# Side-chain substitutions in a minibinder against a Bacillota histidine kinase

Target, a histidine kinase from Bacillota (possibly a single domain): MKLTIHESNDQDELEIIVKCKEMNEEVIKVLTSIRSLERKVLGTLDGKIHLLLPSDIFYFESVDKKNFAYTKQSVYEVSLRLYQIEELFGDGNFFRATKATILNLDKIKTITPRLGGRVEVTLDNGENMIVSRQYVSGLKEKIGF

Starting minibinder, 63 residues: QDFDLDFDENDPEERDRAKAEAVELFLAAGPSESQAFKFKRLLERNNFKAAVNFFREFREARQ

This is the structural model for those sequences.
Amino acid sequence: MKLTIHESNDQDELEIIVKCKEMNEEVIKVLTSIRSLERKVLGTLDGKIHLLLPSDIFYFESVDKKNFAYTKQSVYEVSLRLYQIEELFGDGNFFRATKATILNLDKIKTITPRLGGRVEVTLDNGENMIVSRQYVSGLKEKIGF
Amino acid sequence: QDFDLDFDENDPEERDRAKAEAVELFLAAGPSESQAFKFKRLLERNNFKAAVNFFREFREARQ
Repeated sequence: MKLTIHESNDQDELEIIVKCKEMNEEVIKVLTSIRSLERKVLGTLDGKIHLLLPSDIFYFESVDKKNFAYTKQSVYEVSLRLYQIEELFGDGNFFRATKATILNLDKIKTITPRLGGRVEVTLDNGENMIVSRQYVSGLKEKIGF
Repeated sequence: QDFDLDFDENDPEERDRAKAEAVELFLAAGPSESQAFKFKRLLERNNFKAAVNFFREFREARQ
């Protein structure tokens, strides 16, 4: 993949041009990743719909068949199911850590091996989260440890 | 006046009492429903360090 950057005082907005021979699966993954940077997450709190920036979300959790997005100060109910969150944001920074949780990898501060092939991560807000054995190899590949 | 959790980690009954007391104390301080939900989730996961930090930050933000 070739990356070219042009800076100009005449450029009023960010412009991304994808040049390709055909619209194959590699190109679609690139476009999806770019679109996910702009995508806000709809969350409900106190009967109001909030537009959440993905960069503010530490993790998603499924609790009692409901799904929640956790920010530093608040928890929002989301209508998206965990598999949908993976489809929309999985090429970005969000990673399925257990059957019930999806972590924002940008919020990981430390990683500690645990018994049973599990890994414990500490997030920037001081929370600890377990990565289940079945997801650890994917985490290693994505972060490179 | 810093909030903390003090219990025997090897005594489940003392642990559960400490959690319940912490929840009562936090609720009395007037958190939003979202903040109360998060505090309870942190305690349910036994993430006591994060729960203590969350409570302390809550108090600081209100000062």

The target site included strand residues Y59, E61, F68, Y70, V75 and G126 to N128, together with loop residues T71 to S74 and N125. The binder met it mainly through helix 2, with a smaller contribution from helix 3. All structures and binding changes described here were computed, not observed in experiments. Each design was made from, and compared with, the best one so far, called the parent.

## The binder's loop and helix 3

N47Q, in the loop between binder helices 2 and 3, weakened predicted binding. N47 had only grazed target G126, E127 and N128. Glutamine offers the same amide with longer reach, but the design had no reliable docking position, so its contacts could not be assessed.

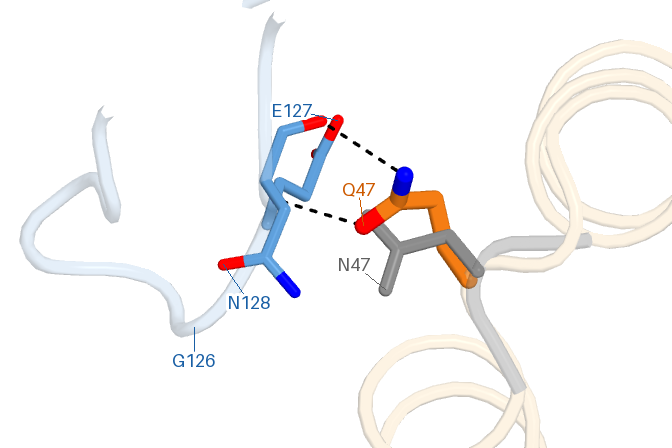
N47Q beside target G126, E127 and N128, with the old side chain gray, the new one orange and target residues blue. Throughout, dashed lines are the polar contacts of just the one model drawn; some don't hold up in repeat predictions, and the text doesn't count them.

N53F, in helix 3, was inferior by the score. N53 had made no consistent contact with the target, and the aromatic replacement left the binder's placement uncertain. The contacts offered no explanation.

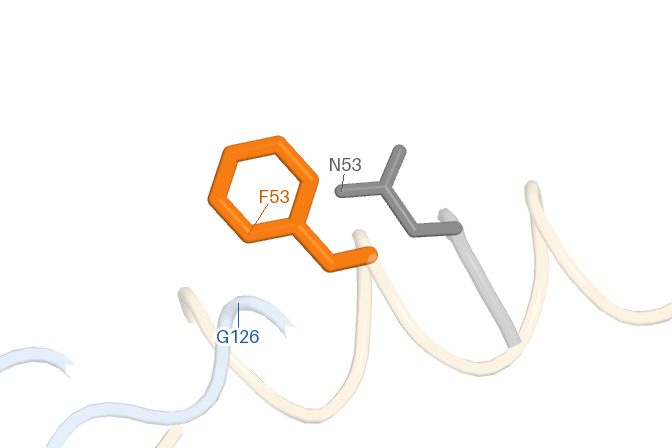
N53F near target G126.

With Q35N in helix 2 and A50M in helix 3, the modelled interface deteriorated sharply. Q35 had brushed target Q73, while A50 had rested against target E127. Methionine may have been too bulky for that close approach, but the complex was poorly defined and neither substitution was tested alone.

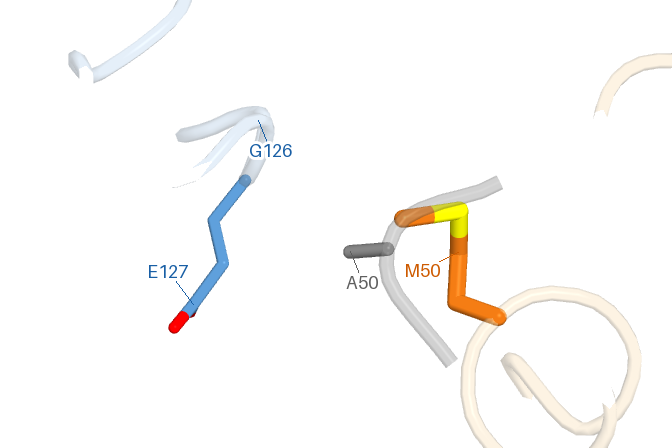
A50M near target G126 and E127, overlaid on the parent's pose.

## Helix 2 and the target strands

K38I with L42M made predicted binding much weaker. Binder K38 had lain against target Y70 and V75, hydrogen-bonded to the backbone of target T71 and K72, and formed a salt bridge with target E127, which binder L42 also touched. Isoleucine can make none of those polar bonds, a plausible cost, though the pair gave no dependable pose and their effects could not be separated.

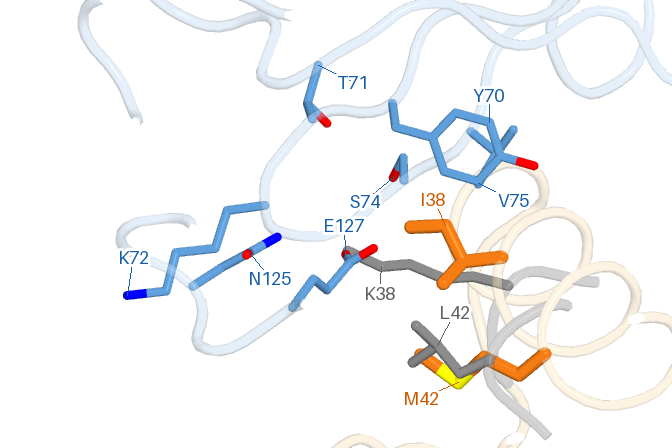
K38I and L42M near target Y70, V75 and E127, overlaid on the parent's pose.

K38L alone was also inferior by the score, and its docking was unresolved. Leucine could in principle cover target Y70 and V75, so the result suggested that this position needed a polar group as well as a hydrocarbon surface.

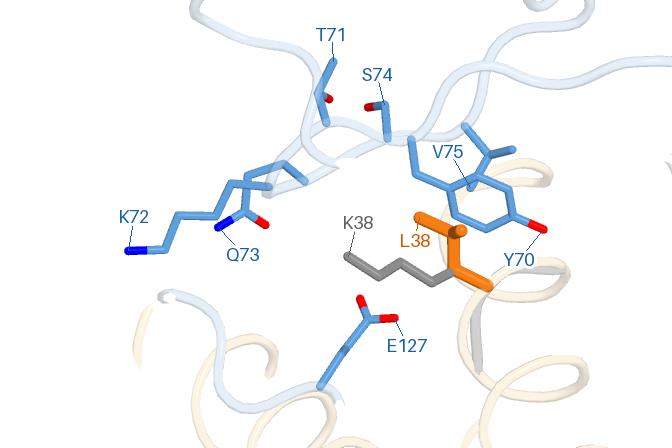
K38L near target Y70, V75 and E127, overlaid on the parent's pose.

The modelled interface deteriorated with Q35A and R41N. Binder R41 had formed a salt bridge with target E61 and touched target V63, whereas Q35 had contributed little. The shorter, neutral asparagine could not supply that charge pairing, which may explain the loss. However, the pose was uncertain and Q35A could have contributed.

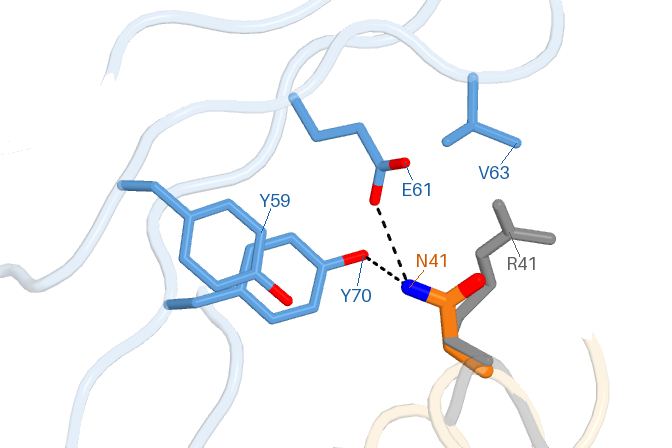
R41N near target Y59, E61 and V63.

K38Y together with N47Q strengthened predicted binding, and this design became the parent. Y38 kept the lysine's contacts with target Y70 and V75. It gave up the backbone bonds and salt bridge, instead lying against target E127 and hydrogen-bonding to it. Q47 now reached target N128 and bonded to its backbone.

The binder also shifted, gaining hydrogen bonds from its Q35 to target S74 and from its R41 to target Y59. Binder E33 moved away from the like-charged target D46, while contacts with target L45 and F68 were lost. Since N47Q alone had been unfavorable, the glutamine's value appeared to depend on the tyrosine or the shifted pose. K38Y was not tested alone.

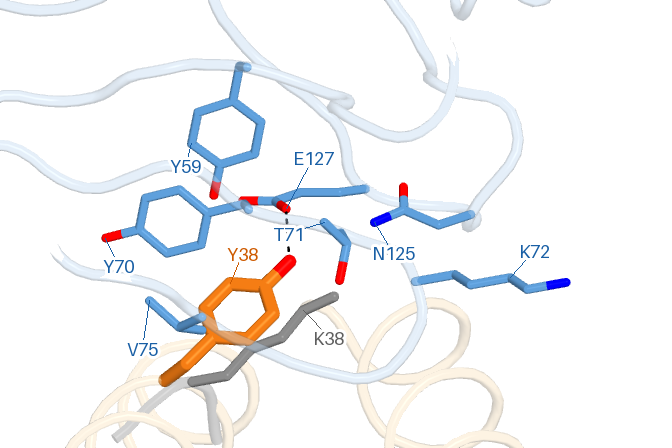
K38Y among target Y59, Y70, V75 and E127.

## The target's K72 loop and E127 patch

E57A, in helix 3, improved the modelled interface and was carried forward. Both glutamate and alanine touched target K72 and Q73, so the contacts did not explain the gain. The glutamate had made no salt bridge with that lysine, and a small methyl group may have fitted the loop more easily.

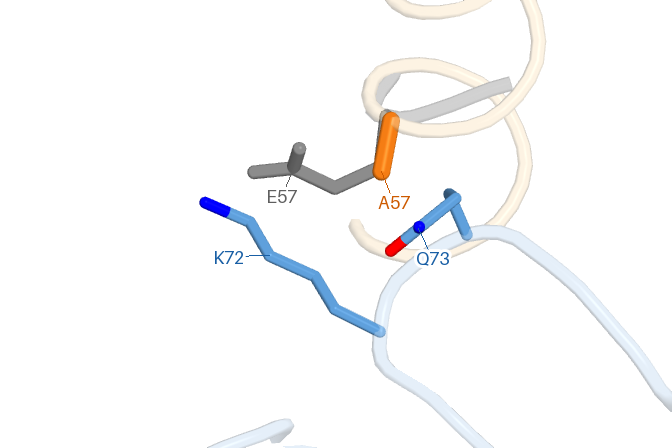
E57A against target K72 and Q73.

Predicted binding became much weaker with Y38I, which left no well-defined complex. Isoleucine lacks both the broad ring that had spanned target Y70, V75 and E127 and the hydroxyl available for hydrogen bonding. As with leucine earlier, hydrophobicity alone seemed insufficient.

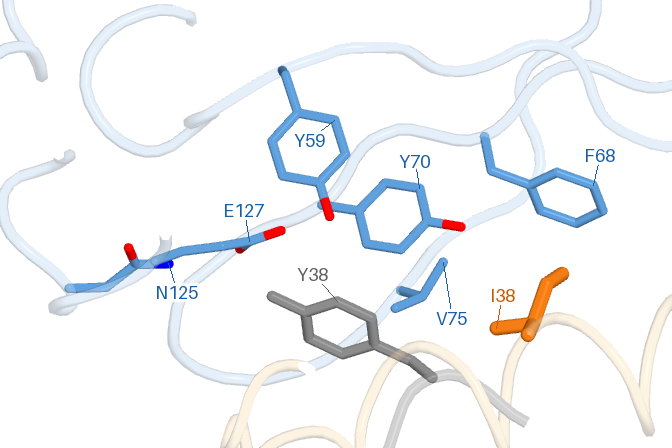
Y38I near target Y70, V75 and E127.

Y38R combined with K49N was far inferior by the score. The pair removed the tyrosine ring and changed a helix 3 lysine that had touched target G126. Arginine could in principle pair with target E127, but no trustworthy pose emerged, and the loss could not be assigned to either substitution.

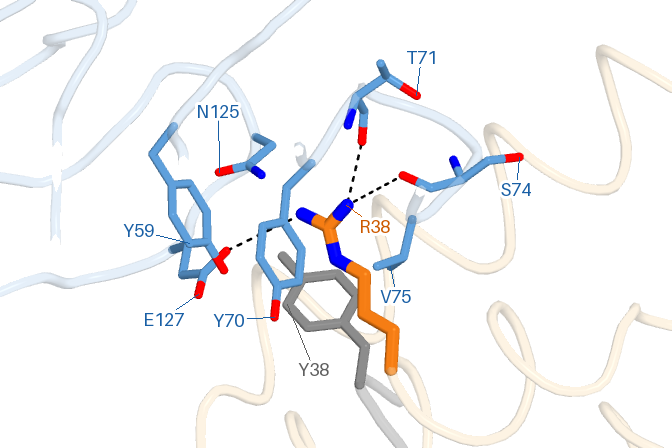
Y38R near target Y70, V75 and E127.

A57V caused a large deterioration in the modelled interface. Valine still touched target K72 and Q73, and binder S34 gained a hydrogen bond to the backbone of target V75. However, binder A61 lost contact with target Q73, and binder K49 with target G126. The branched side chain may have nudged helix 3 away, consistent with alanine outperforming both larger residues here.

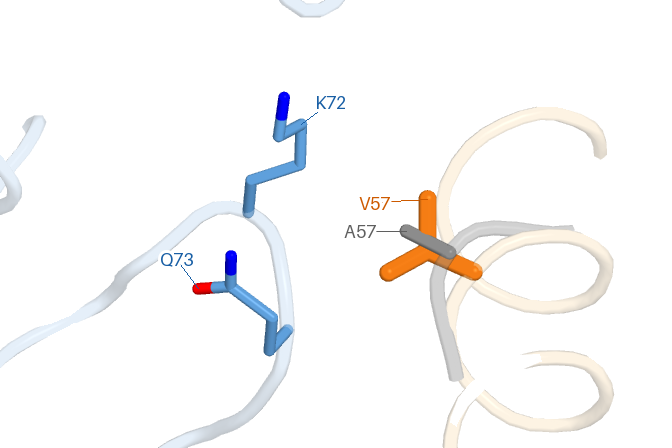
A57V against target K72 and Q73.

Q47L with A50R gave much weaker predicted binding and an uncertain placement. Binder Q47 had hydrogen-bonded to both the backbone and side chain of target N128, which a leucine side chain cannot do. Binder A50 had sat close against target G126 and E127, where arginine may have been too large despite its complementary charge. Either or both could have been responsible.

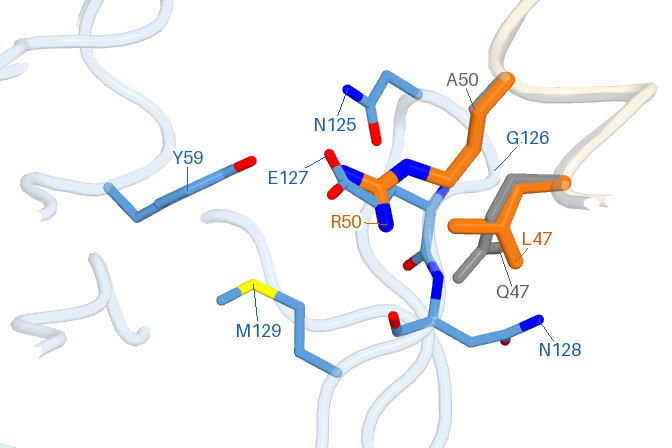
Q47L and A50R near target G126, E127 and N128, overlaid on the parent's pose.

Restoring lysine with Y38K proved far inferior by the score. K38 touched target Y70 and V75, formed a salt bridge with target E127 and hydrogen-bonded to target Y59. Yet binder Q47 lost a hydrogen bond to target N128, and binder K49 left target G126. The rigid ring may therefore have supported neighboring contacts in a way that a flexible, charged chain did not.

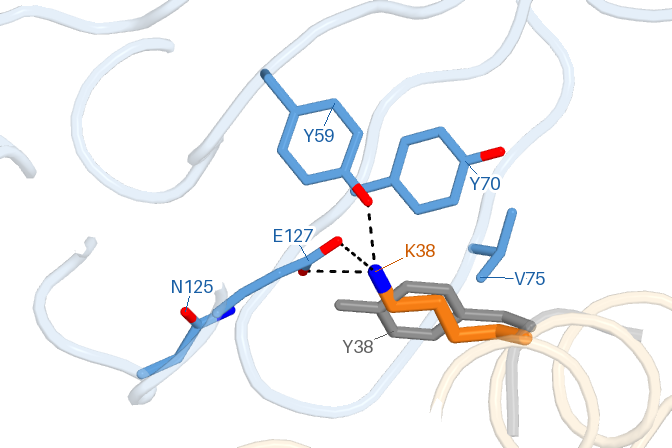
Y38K among target Y59, Y70, V75 and E127.

The modelled interface deteriorated greatly with Q47S. Serine only skimmed target G126, E127 and N128, without the glutamine's hydrogen bonds. Although polar, it was probably too short. This single substitution showed that Q47 mattered to the prediction in the tyrosine-bearing parent.

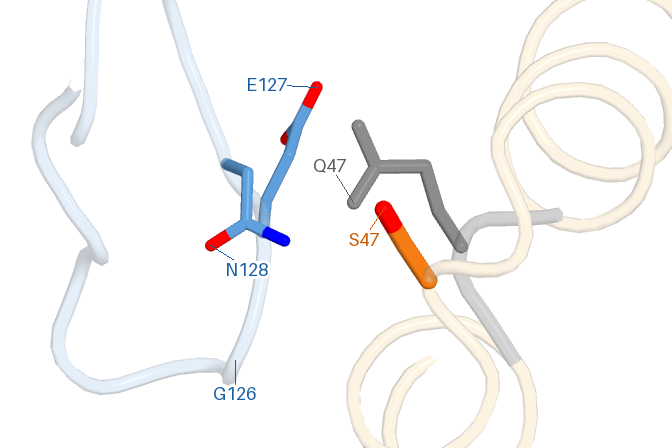
Q47S beside target G126, E127 and N128.

Combining Y38K and Q47S likewise made predicted binding much weaker, and the binder could not be placed with confidence. The design lacked both the ring against target Y70 and V75 and the amide that reached target N128, and each loss had already been costly alone.

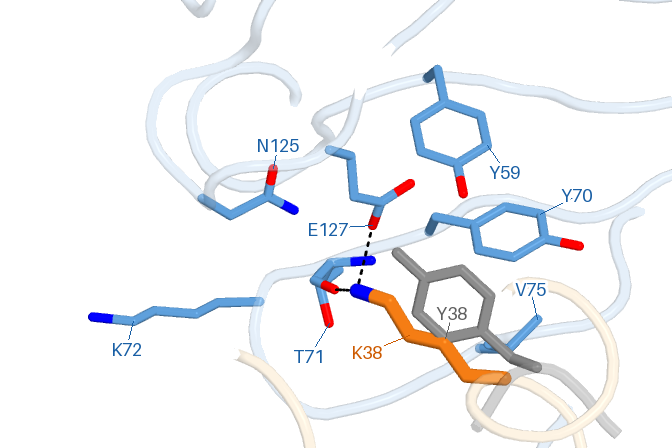
Y38K near target Y70, V75 and E127.

## Helix 2 at target S74

Q35E was superior by the score and was retained. Glutamate kept the glutamine's hydrogen bond to target S74 and added close contact with target S74 and V75. Binder S34 gained contact with target F68, and binder F54 with target K72 and V75, while binder A50 lost target G126. A carboxylate is a good acceptor for a serine hydroxyl and may have seated this side of the interface more closely.

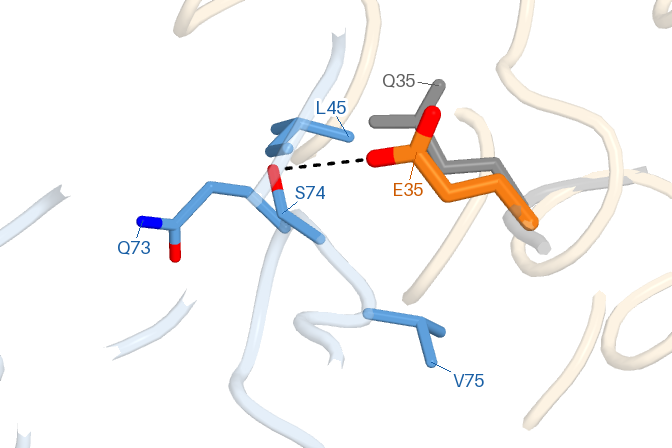
Q35E beside target Q73, S74 and V75.

## The whole interface

The best design carried Q35E, K38Y, N47Q and E57A. It was far superior to the start by the score, and its interface was modelled with confidence.

Final sequence: QDFDLDFDENDPEERDRAKAEAVELFLAAGPSESEAFYFKRLLERNQFKAAVNFFRAFREARQ

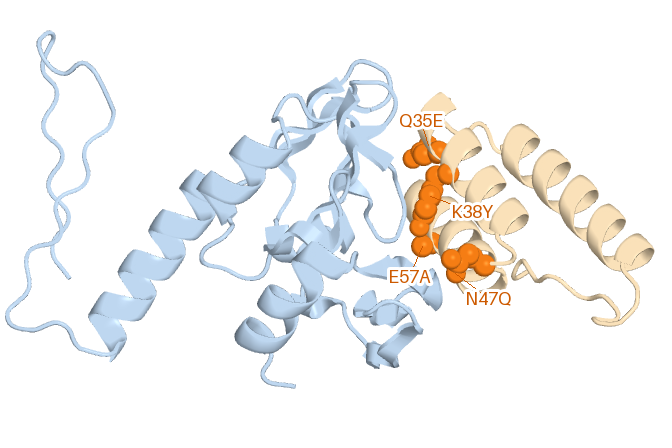
The final complex, with the target pale blue, the binder pale orange and the side chains that differ from the start as orange spheres.

The predictions favored a tyrosine at binder position 38, covering target Y70 and V75 while hydrogen-bonding to target E127. Alongside it, they favored glutamine at 47, long enough to bond with target N128. Glutamate suited position 35 beside target S74, and alanine suited position 57 against target K72 and Q73. Binder R41 paired with target E61 and Y59, A50 lay against target E127, and F54 covered target K72 to V75, although their individual contributions were not isolated.

The predictions disfavored aliphatic residues or a return to lysine at 38, serine at 47, phenylalanine at 53, and valine or glutamate at 57. Enlarging A50 or shortening R41 also fared poorly, but only paired substitutions tested those changes.